A nanobody against a GntR-type helix-turn-helix protein

The target was an HTH gntR-type domain-containing protein from Bacteroidota, or possibly one domain of it: MDFKTNKPIYQQIVDFCFSKILTHEWTADERIVSVRELSTQLAVNSRTVLKAYEYLQAEDIIYPERGMGFYLSKDAMKKVMKIQKKEFFENQLADLFNIMDLLGISMDEITERYNKLKNSSS

The starting binder was a nanobody: DVQLQESGGGSVQAGGSLTLSCTASGLFVRSNEMGWYRQAPGKERELIATITSVGRAKYKDSVQGRFIITRDNTGDNTKSTVTLQMNRLKPEDTAVYYCNTRDYIDEEETWGQGTRVTVSS

Predicted structure:
Amino acid sequence: MDFKTNKPIYQQIVDFCFSKILTHEWTADERIVSVRELSTQLAVNSRTVLKAYEYLQAEDIIYPERGMGFYLSKDAMKKVMKIQKKEFFENQLADLFNIMDLLGISMDEITERYNKLKNSSS
Amino acid sequence: DVQLQESGGGSVQAGGSLTLSCTASGLFVRSNEMGWYRQAPGKERELIATITSVGRAKYKDSVQGRFIITRDNTGDNTKSTVTLQMNRLKPEDTAVYYCNTRDYIDEEETWGQGTRVTVSS
């Protein structure tokens, strides 16, 4: 995993975990990868991974079971979708609109390209 | 190297209250899970309450609603203090109470020396 320099590494690990949840690679009420295993997989210090898991715990996205490891919460998908949609509309979409204004790109062109891509990819 | 300092044990009448305290000292101790076990005479040590590094508490059914575990991670970065408020005590709560820490990375545990609690009828 390549890490960006403009964002804390632990937040990028959080984003990695969000991706696993959104793609259903992690399943509600099932055990997720341990701090040590993820540290090895991503070549990241275990304390940094634990910091990411502490964030996920504080948001009730994961929970520990003593002696068993960490598990994905039943409501994790709902919570992650809410967080990620907020980030999308407040930041990513705003940036997109600014670039569209600079380049003179219309919403009609975006709609056309989206429909074309959606039909050819399915 | 985690070290634990426990306090707060003693004797109390049934229906009374006691507060146990445990201060853990160590470089990354704030990221450890902490908790309380107890051992009644002739019985095995049992887990009664835990609290995560982010403050989420769990309780054994027999103490749920009577005991409250809280955690203070403020101040010194190398210390974490856990408090067990024990209310409406019953004679069945008589035991030696042990503070415990568990590291999530290597799963190492550290135990306190134990604090005796006696609840008389």
């Amino acid at each position: 995993m390549d890490f960006k320099t403009n964002k804390p590494i632990y937040q990028q690990i959080v984003d990695f975990c969000f991706s696993k949840i959104l793609t259903h690679e992690w399943t509600a009420d099932e055990r997720i990868v341990s701090v040590r295993e993820l540290s090895t997989q991503l070549a990241v210090n275990s304390r940094t991974v634990l910091k990411a898991y502490e964030y996920l715990q504080a948001e009730d996205i994961i929970y520990p079971e003593r002696g068993m490891g960490f598990y994905l919460s039943k409501d994790a998908m709902k919570k992650v979708m809410k967080i990620q949609k907020k980030e999308f509309f407040e930041n990513q979409l705003a940036d997109l609109f600014n670039i569209m204004d600079l380049l003179g790109i219309s919403m009609d062109e975006i709609t056309e390209r989206y429909n074309k891509l959606k039909n050819s990819s399915s | 190297d985690v070290q634990l300092q426990e306090s707060g044990g003693g004797s109390v009448q049934a229906g009374g209250s006691l507060t146990l305290s445990c201060t853990a000292s160590g470089l990354f101790v704030r990221s450890n899970e902490m908790g309380w076990y107890r051992q009644a005479p002739g019985k095995e040590r049992e887990l009664i309450a835990t609290i995560t590094s982010v403050g989420r508490a769990k309780y054994k059914d027999s103490v749920q609603g009577r005991f409250i575990i809280t955690r203070d991670n403020t101040g010194d970065n190398t210390k974490s203090t856990v408090t067990l408020q024990m209310n409406r005590l019953k004679p069945e709560d008589t035991a030696v109470y042990y503070c415990n820490t568990r590291d999530y990375i290597d799963e190492e545990e550290t135990w306190g020396q134990g604090t005796r609690v006696t609840v008389s009828s």

Residues are numbered sequentially along each chain, without an antibody numbering scheme. One part of the target site was helical, with the charged R36, R47 and E54 alongside the nonpolar L50 and A58. The other consisted of strands and loops carrying D60, P64, E65, R66 and F70. The nanobody's CDR1 met R47, L50 and E54, its CDR2 ran from E54 to E65, and its CDR3 spanned both parts. Binder residues E33, Y37, N100, R102 and E109 gathered around target R66.

Each step compared a set of swaps with the parent sequence, meaning the best design up to that point. All structures and outcomes came from computational prediction, and none from an assay.

Should F28Y/S31T be adopted, the first prediction ran, the target would be held far more weakly. In the parent's CDR1, F28 lay against target R47, while S31 touched L50 and hydrogen-bonded to E54. Both swaps were chemically modest, but the variant could not be placed reliably, so no new contacts explained the loss. The parent sequence was kept.

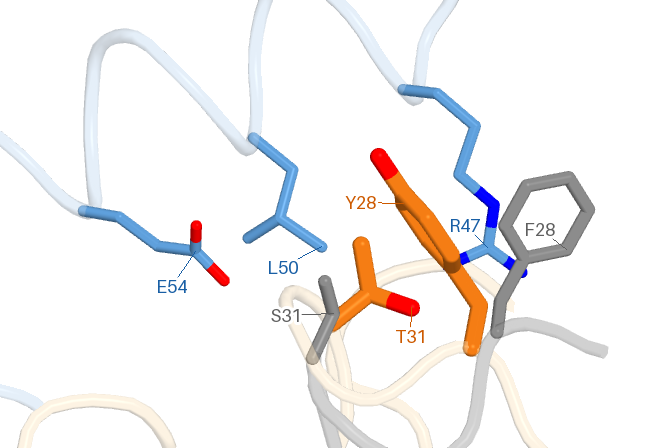
S31T and F28Y are laid onto the parent's pose, with old side chains in gray, new ones in orange and target R47, L50 and E54 in blue. The close-ups each come from a single predicted structure, whose polar contacts are dashed; the text goes by what most predictions agree on, which may be fewer bonds.

F28H/D106E was likely a large setback. Histidine offered target R47 a smaller, more polar ring, and glutamate lengthened a CDR3 side chain that had only grazed target R36. With no dependable model of the complex, the effects of the two could not be separated.

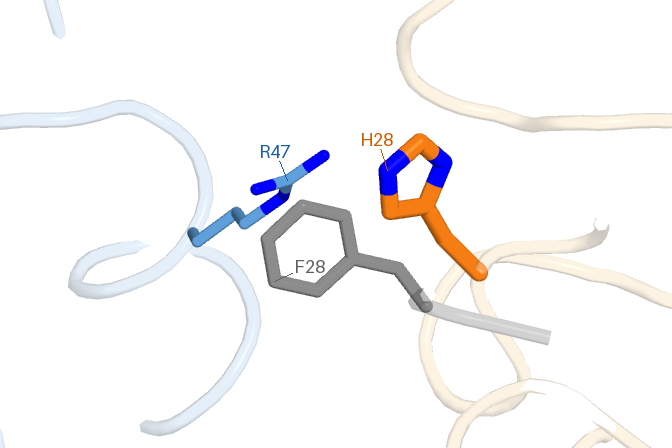
F28H is shown with target R47.

As for V54T/N100A/Y104I/I105N, the nanobody was predicted to end up binding far worse. Binder V54 had rested on target E54 and Q57, N100 had hydrogen-bonded to R66, Y104 had covered L50, P64 and F70, and I105 had lain against S46, R47 and L50. No trustworthy arrangement emerged for the variant. Giving up so much nonpolar surface along with a hydrogen bond was a plausible cause, though no single swap could be blamed.

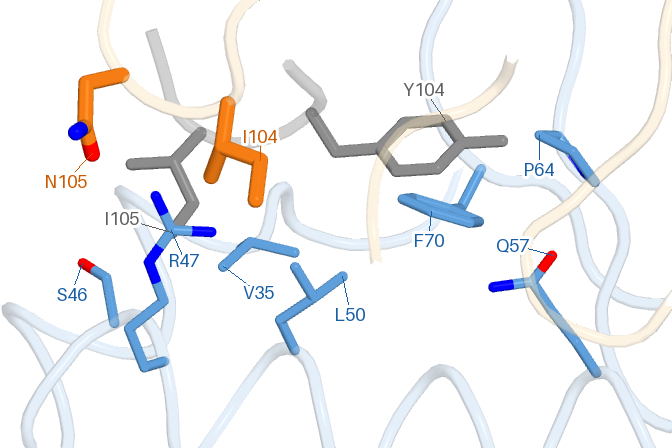
I105N and Y104I are laid onto the parent's pose beside target V35, S46, R47, L50, Q57, P64 and F70.

With S31F/E33Y/S53R/Y104I, the target was expected to be held far more weakly. Bulky residues replaced the binder serines that had hydrogen-bonded to target E54. Binder position 33 lost the charge that paired with target R66, and position 104 lost its ring. The variant's placement was uncertain, so crowding and lost charge pairing remained only inferences.

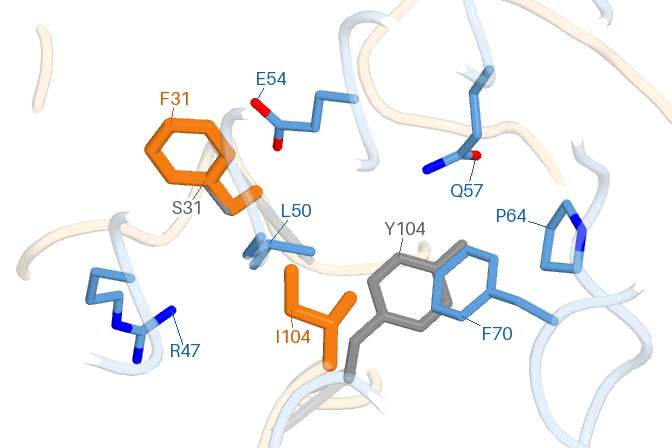
Y104I and S31F are laid onto the parent's pose beside target R47, L50, E54, Q57, P64 and F70.

S31T/R56K was likely an improvement. Binder T31 stayed on target L50 but hydrogen-bonded to R47, where serine had bonded to E54. K56 preserved the salt bridge to target D60 and leaned on A58, whose backbone the arginine had hydrogen-bonded. Elsewhere, binder D106 gained a salt bridge to target R36 and E33 settled against R66, while the links from binder Y37 to R66 and from D103 to R47 lapsed. The benefit may have come from either swap or from this wider rearrangement. Both were carried into the parent sequence.

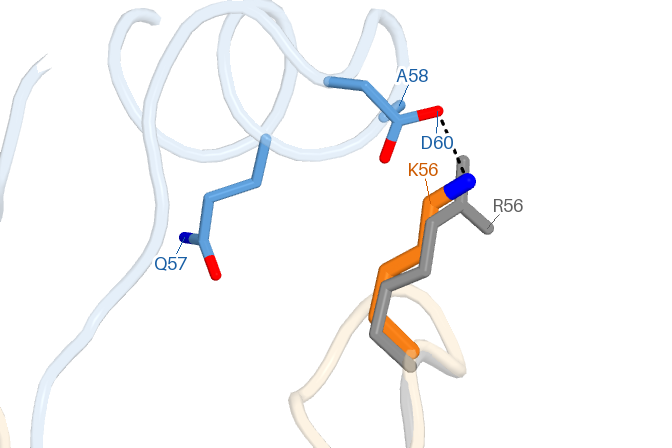
R56K is shown with target Q57, A58 and D60.

As for R102Y/D106E, the nanobody ended up with better predicted binding. R102 had put a positive binder side chain against the equally positive target R66. Tyrosine kept that contact without the charge, and aromatic rings generally sit well against arginine, which may explain the gain. E106 maintained the salt bridge to target R36. Binder E33 no longer packed against R66, nor Y104 against L50, but the pair of swaps joined the parent sequence.

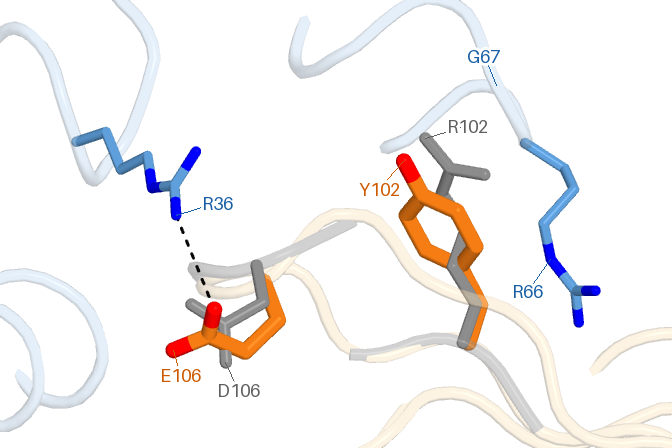
R102Y and D106E are shown with target R36, R66 and G67.

Were G35E/S53T/K56R/Y102W adopted, the modelled hold on the target would be far weaker. Binder E35 made a new salt bridge to target R66, and W102 touched R66 and G67, but the whole nanobody shifted. T53 lacked serine's hydrogen bond to target E54, R56 found no lasting partner, and binder F28 and T31 lost their contacts at R47 and L50. Extra contact around R66 apparently did not repay the losses on the helices.

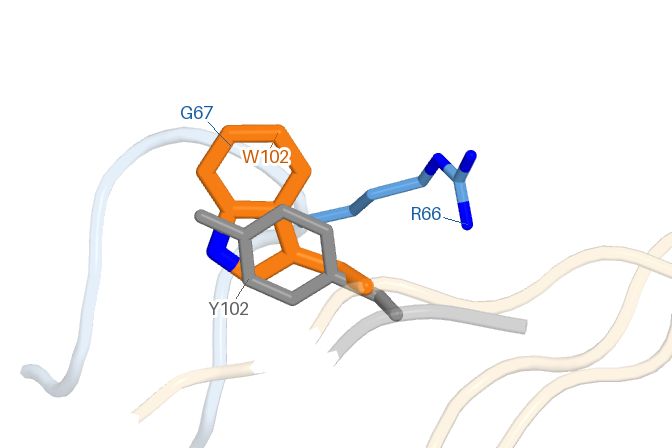
Y102W is shown with target R66 and G67.

T31V/Y104D was likely a major setback. Valine resembles threonine in shape but lacks the hydroxyl, and binder T31 had been hydrogen-bonded to target R47. Aspartate put a short, charged group where a ring had covered target P64 and F70. Either could have been costly, but the prediction gave no reliable complex in which to check.

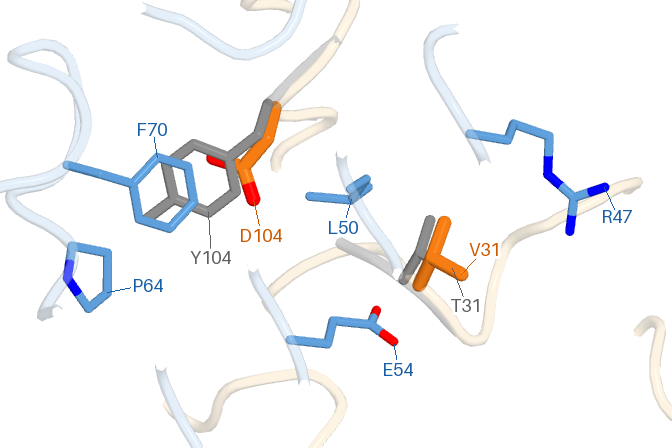
Y104D and T31V are shown with target R47, L50, E54, P64 and F70.

As for F28Y/A57T, the nanobody was computed to bind about as well as before. Tyrosine lay on target R47 as phenylalanine had, and binder position 57 made no consistent contact in either form. F28Y was thus tolerated alongside T31 here, although that pairing had fared badly in the starting sequence, a difference the contacts did not explain. Neither swap was retained at this step.

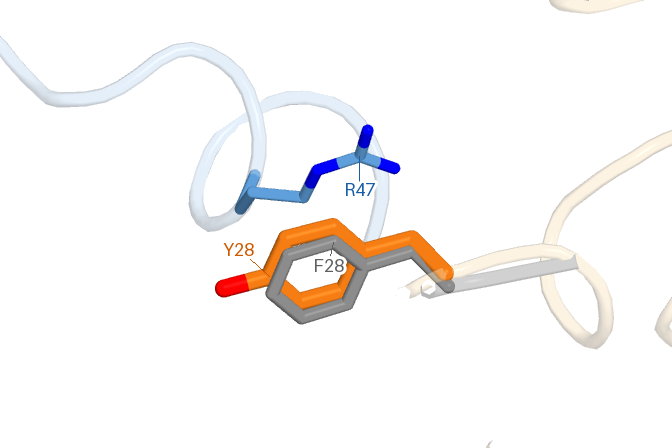
F28Y is shown with target R47.

Should T31S/E106D be adopted, the target was predicted to be held about equally tightly. Binder S31 returned to its hydrogen bond with target E54, giving up R47 and L50, and D106 still paired with R36. Since undoing these two swaps together changed little, R56K and R102Y seemed the likelier sources of the earlier gains. The parent sequence kept T31 and E106.

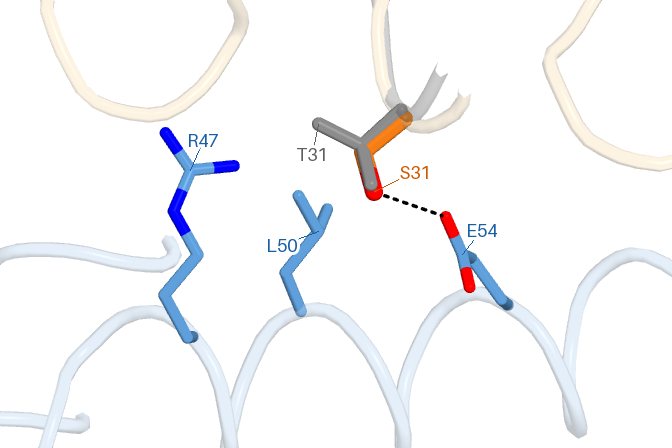
T31S is shown with target R47, L50 and E54.

T31S/E33Y was likely a large setback. Binder S31 touched target L50 and bonded to E54, while Y33 rested on P64 and R66 in place of the former salt bridge to R66. Binder Y37 and Y102 gained contacts, but N100 lost its hydrogen bond to R66, K58 its bond to the P64 backbone, and V54 its contact with A58. Because serine had been tolerated in the preceding step, suspicion fell on the loss of the acid at position 33.

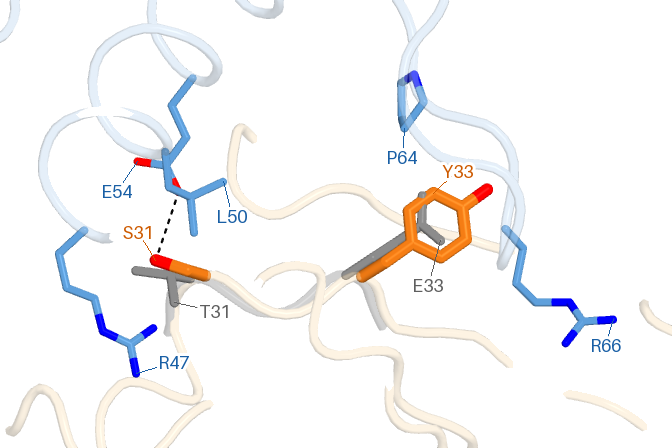
T31S and E33Y are shown with target R47, L50, E54, P64 and R66.

As for K58I/Y104E, predicted binding ended up far worse. Binder K58 had hydrogen-bonded to the backbone of target P64 and formed a salt bridge with E65, whereas isoleucine merely brushed P64. E104 reached target L50 and F70 but left P64, and it set a carboxylate against nonpolar side chains. Both swaps looked chemically unfavorable, and their shares could not be told apart.

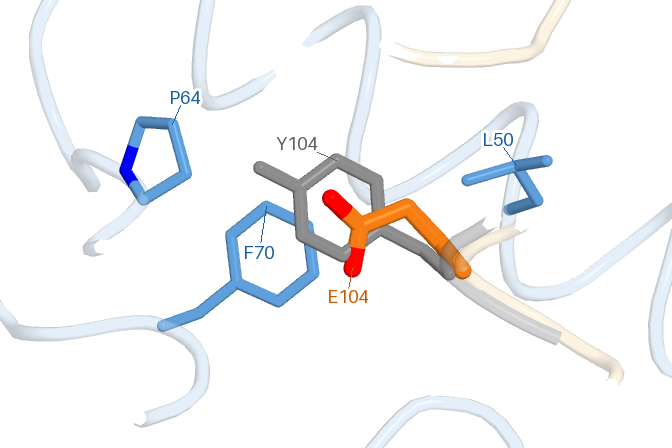
Y104E is shown with target L50, P64 and F70.

With F28Y/R30T/N32L/Y104W, the target was expected to be held more tightly. Where binder Y104 had touched target P64 and F70, the larger tryptophan ring also extended over E65, R66 and G69, and binder E33 again packed against R66. Y28 stayed on target R47, and positions 30 and 32 had no stable contact before or after. Tryptophan was the most plausible contributor, although it was not tested alone and the CDR1 swaps might have influenced the shape of their loop. All four entered the parent sequence.

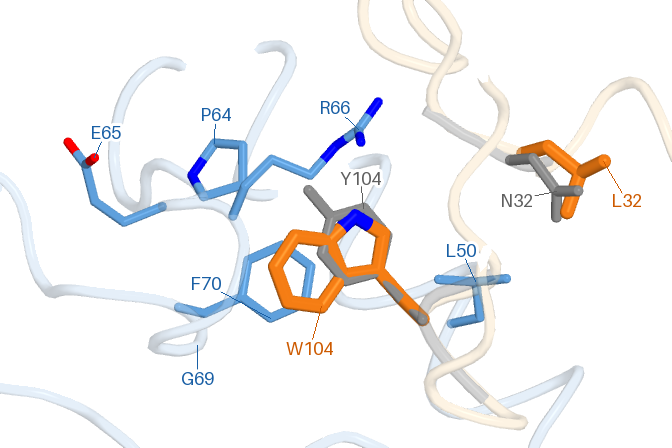
Y104W and N32L are shown with target L50, P64, E65, R66, G69 and F70.

S53K/I105Y was likely a severe setback. Binder S53 had hydrogen-bonded to target E54, and I105 had fitted against S46, R47 and L50 while its backbone bonded to R36. Lysine could in principle pair with E54, but both replacements were larger and may not have fitted. The variant had no credible placement to confirm this.

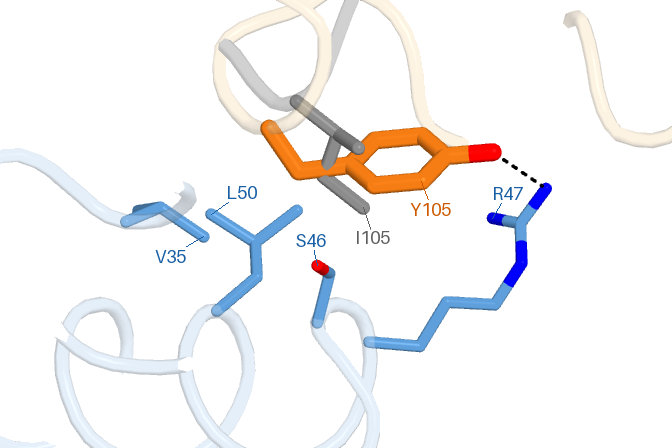
I105Y is shown with target V35, S46, R47 and L50.

As for Y28T/Y102E, the nanobody was predicted to end up binding worse. T28 still touched target R47 and E102 still touched R66, but the glutamate formed no salt bridge despite its opposite charge. Binder T50 gained contact with R66, while T31 lost its hydrogen bond to R47 and W104 drew away from E65. Each swap had removed a ring from beside an arginine, suggesting that at least one of those pairings mattered. The parent sequence stood.

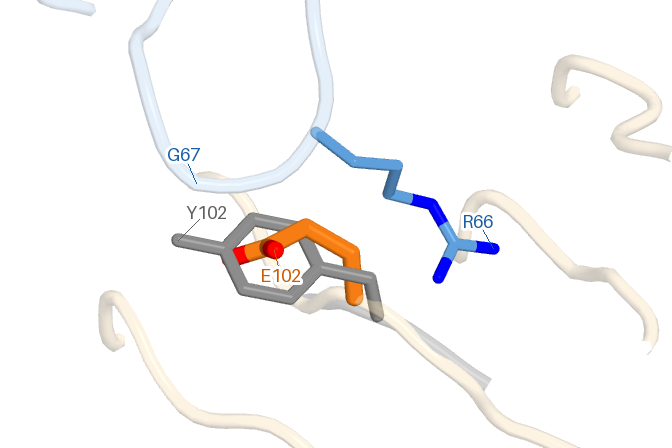
Y102E is shown with target R66 and G67.

The best design overall carried F28Y/R30T/S31T/N32L/R56K/R102Y/Y104W/D106E. Its interface was modelled with confidence, and it was predicted to bind far better than the start. Its sequence was: DVQLQESGGGSVQAGGSLTLSCTASGLYVTTLEMGWYRQAPGKERELIATITSVGKAKYKDSVQGRFIITRDNTGDNTKSTVTLQMNRLKPEDTAVYYCNTYDWIEEEETWGQGTRVTVSS

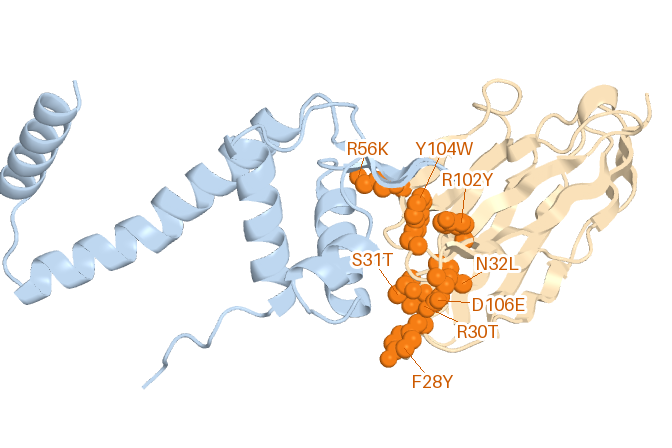
The final complex is shown with the target in pale blue, the binder in pale orange and the side chains that differ from the start as orange spheres.

On the target's strands and loops, the predictions favored a broad aromatic residue at binder position 104, with tryptophan in the best design covering the surface around P64 and F70. Target R66 was best served by a mixture: the acids E33 and E109, a hydrogen bond from N100, and a neutral tyrosine ring at 102. Lysines at binder positions 56 and 58 matched target D60 and E65 and the nearby backbone.

On the helices, the predictions favored phenylalanine or tyrosine at binder position 28 against R47, serine or threonine at 31, serine at 53 facing E54, the compact nonpolar V54 and I105, and either acid at 106 toward R36. The changes to avoid, all judged in combination with other swaps, were an acid or aliphatic residue at 104, loss of the charge at 33 or 58, and added bulk at 53 or 105.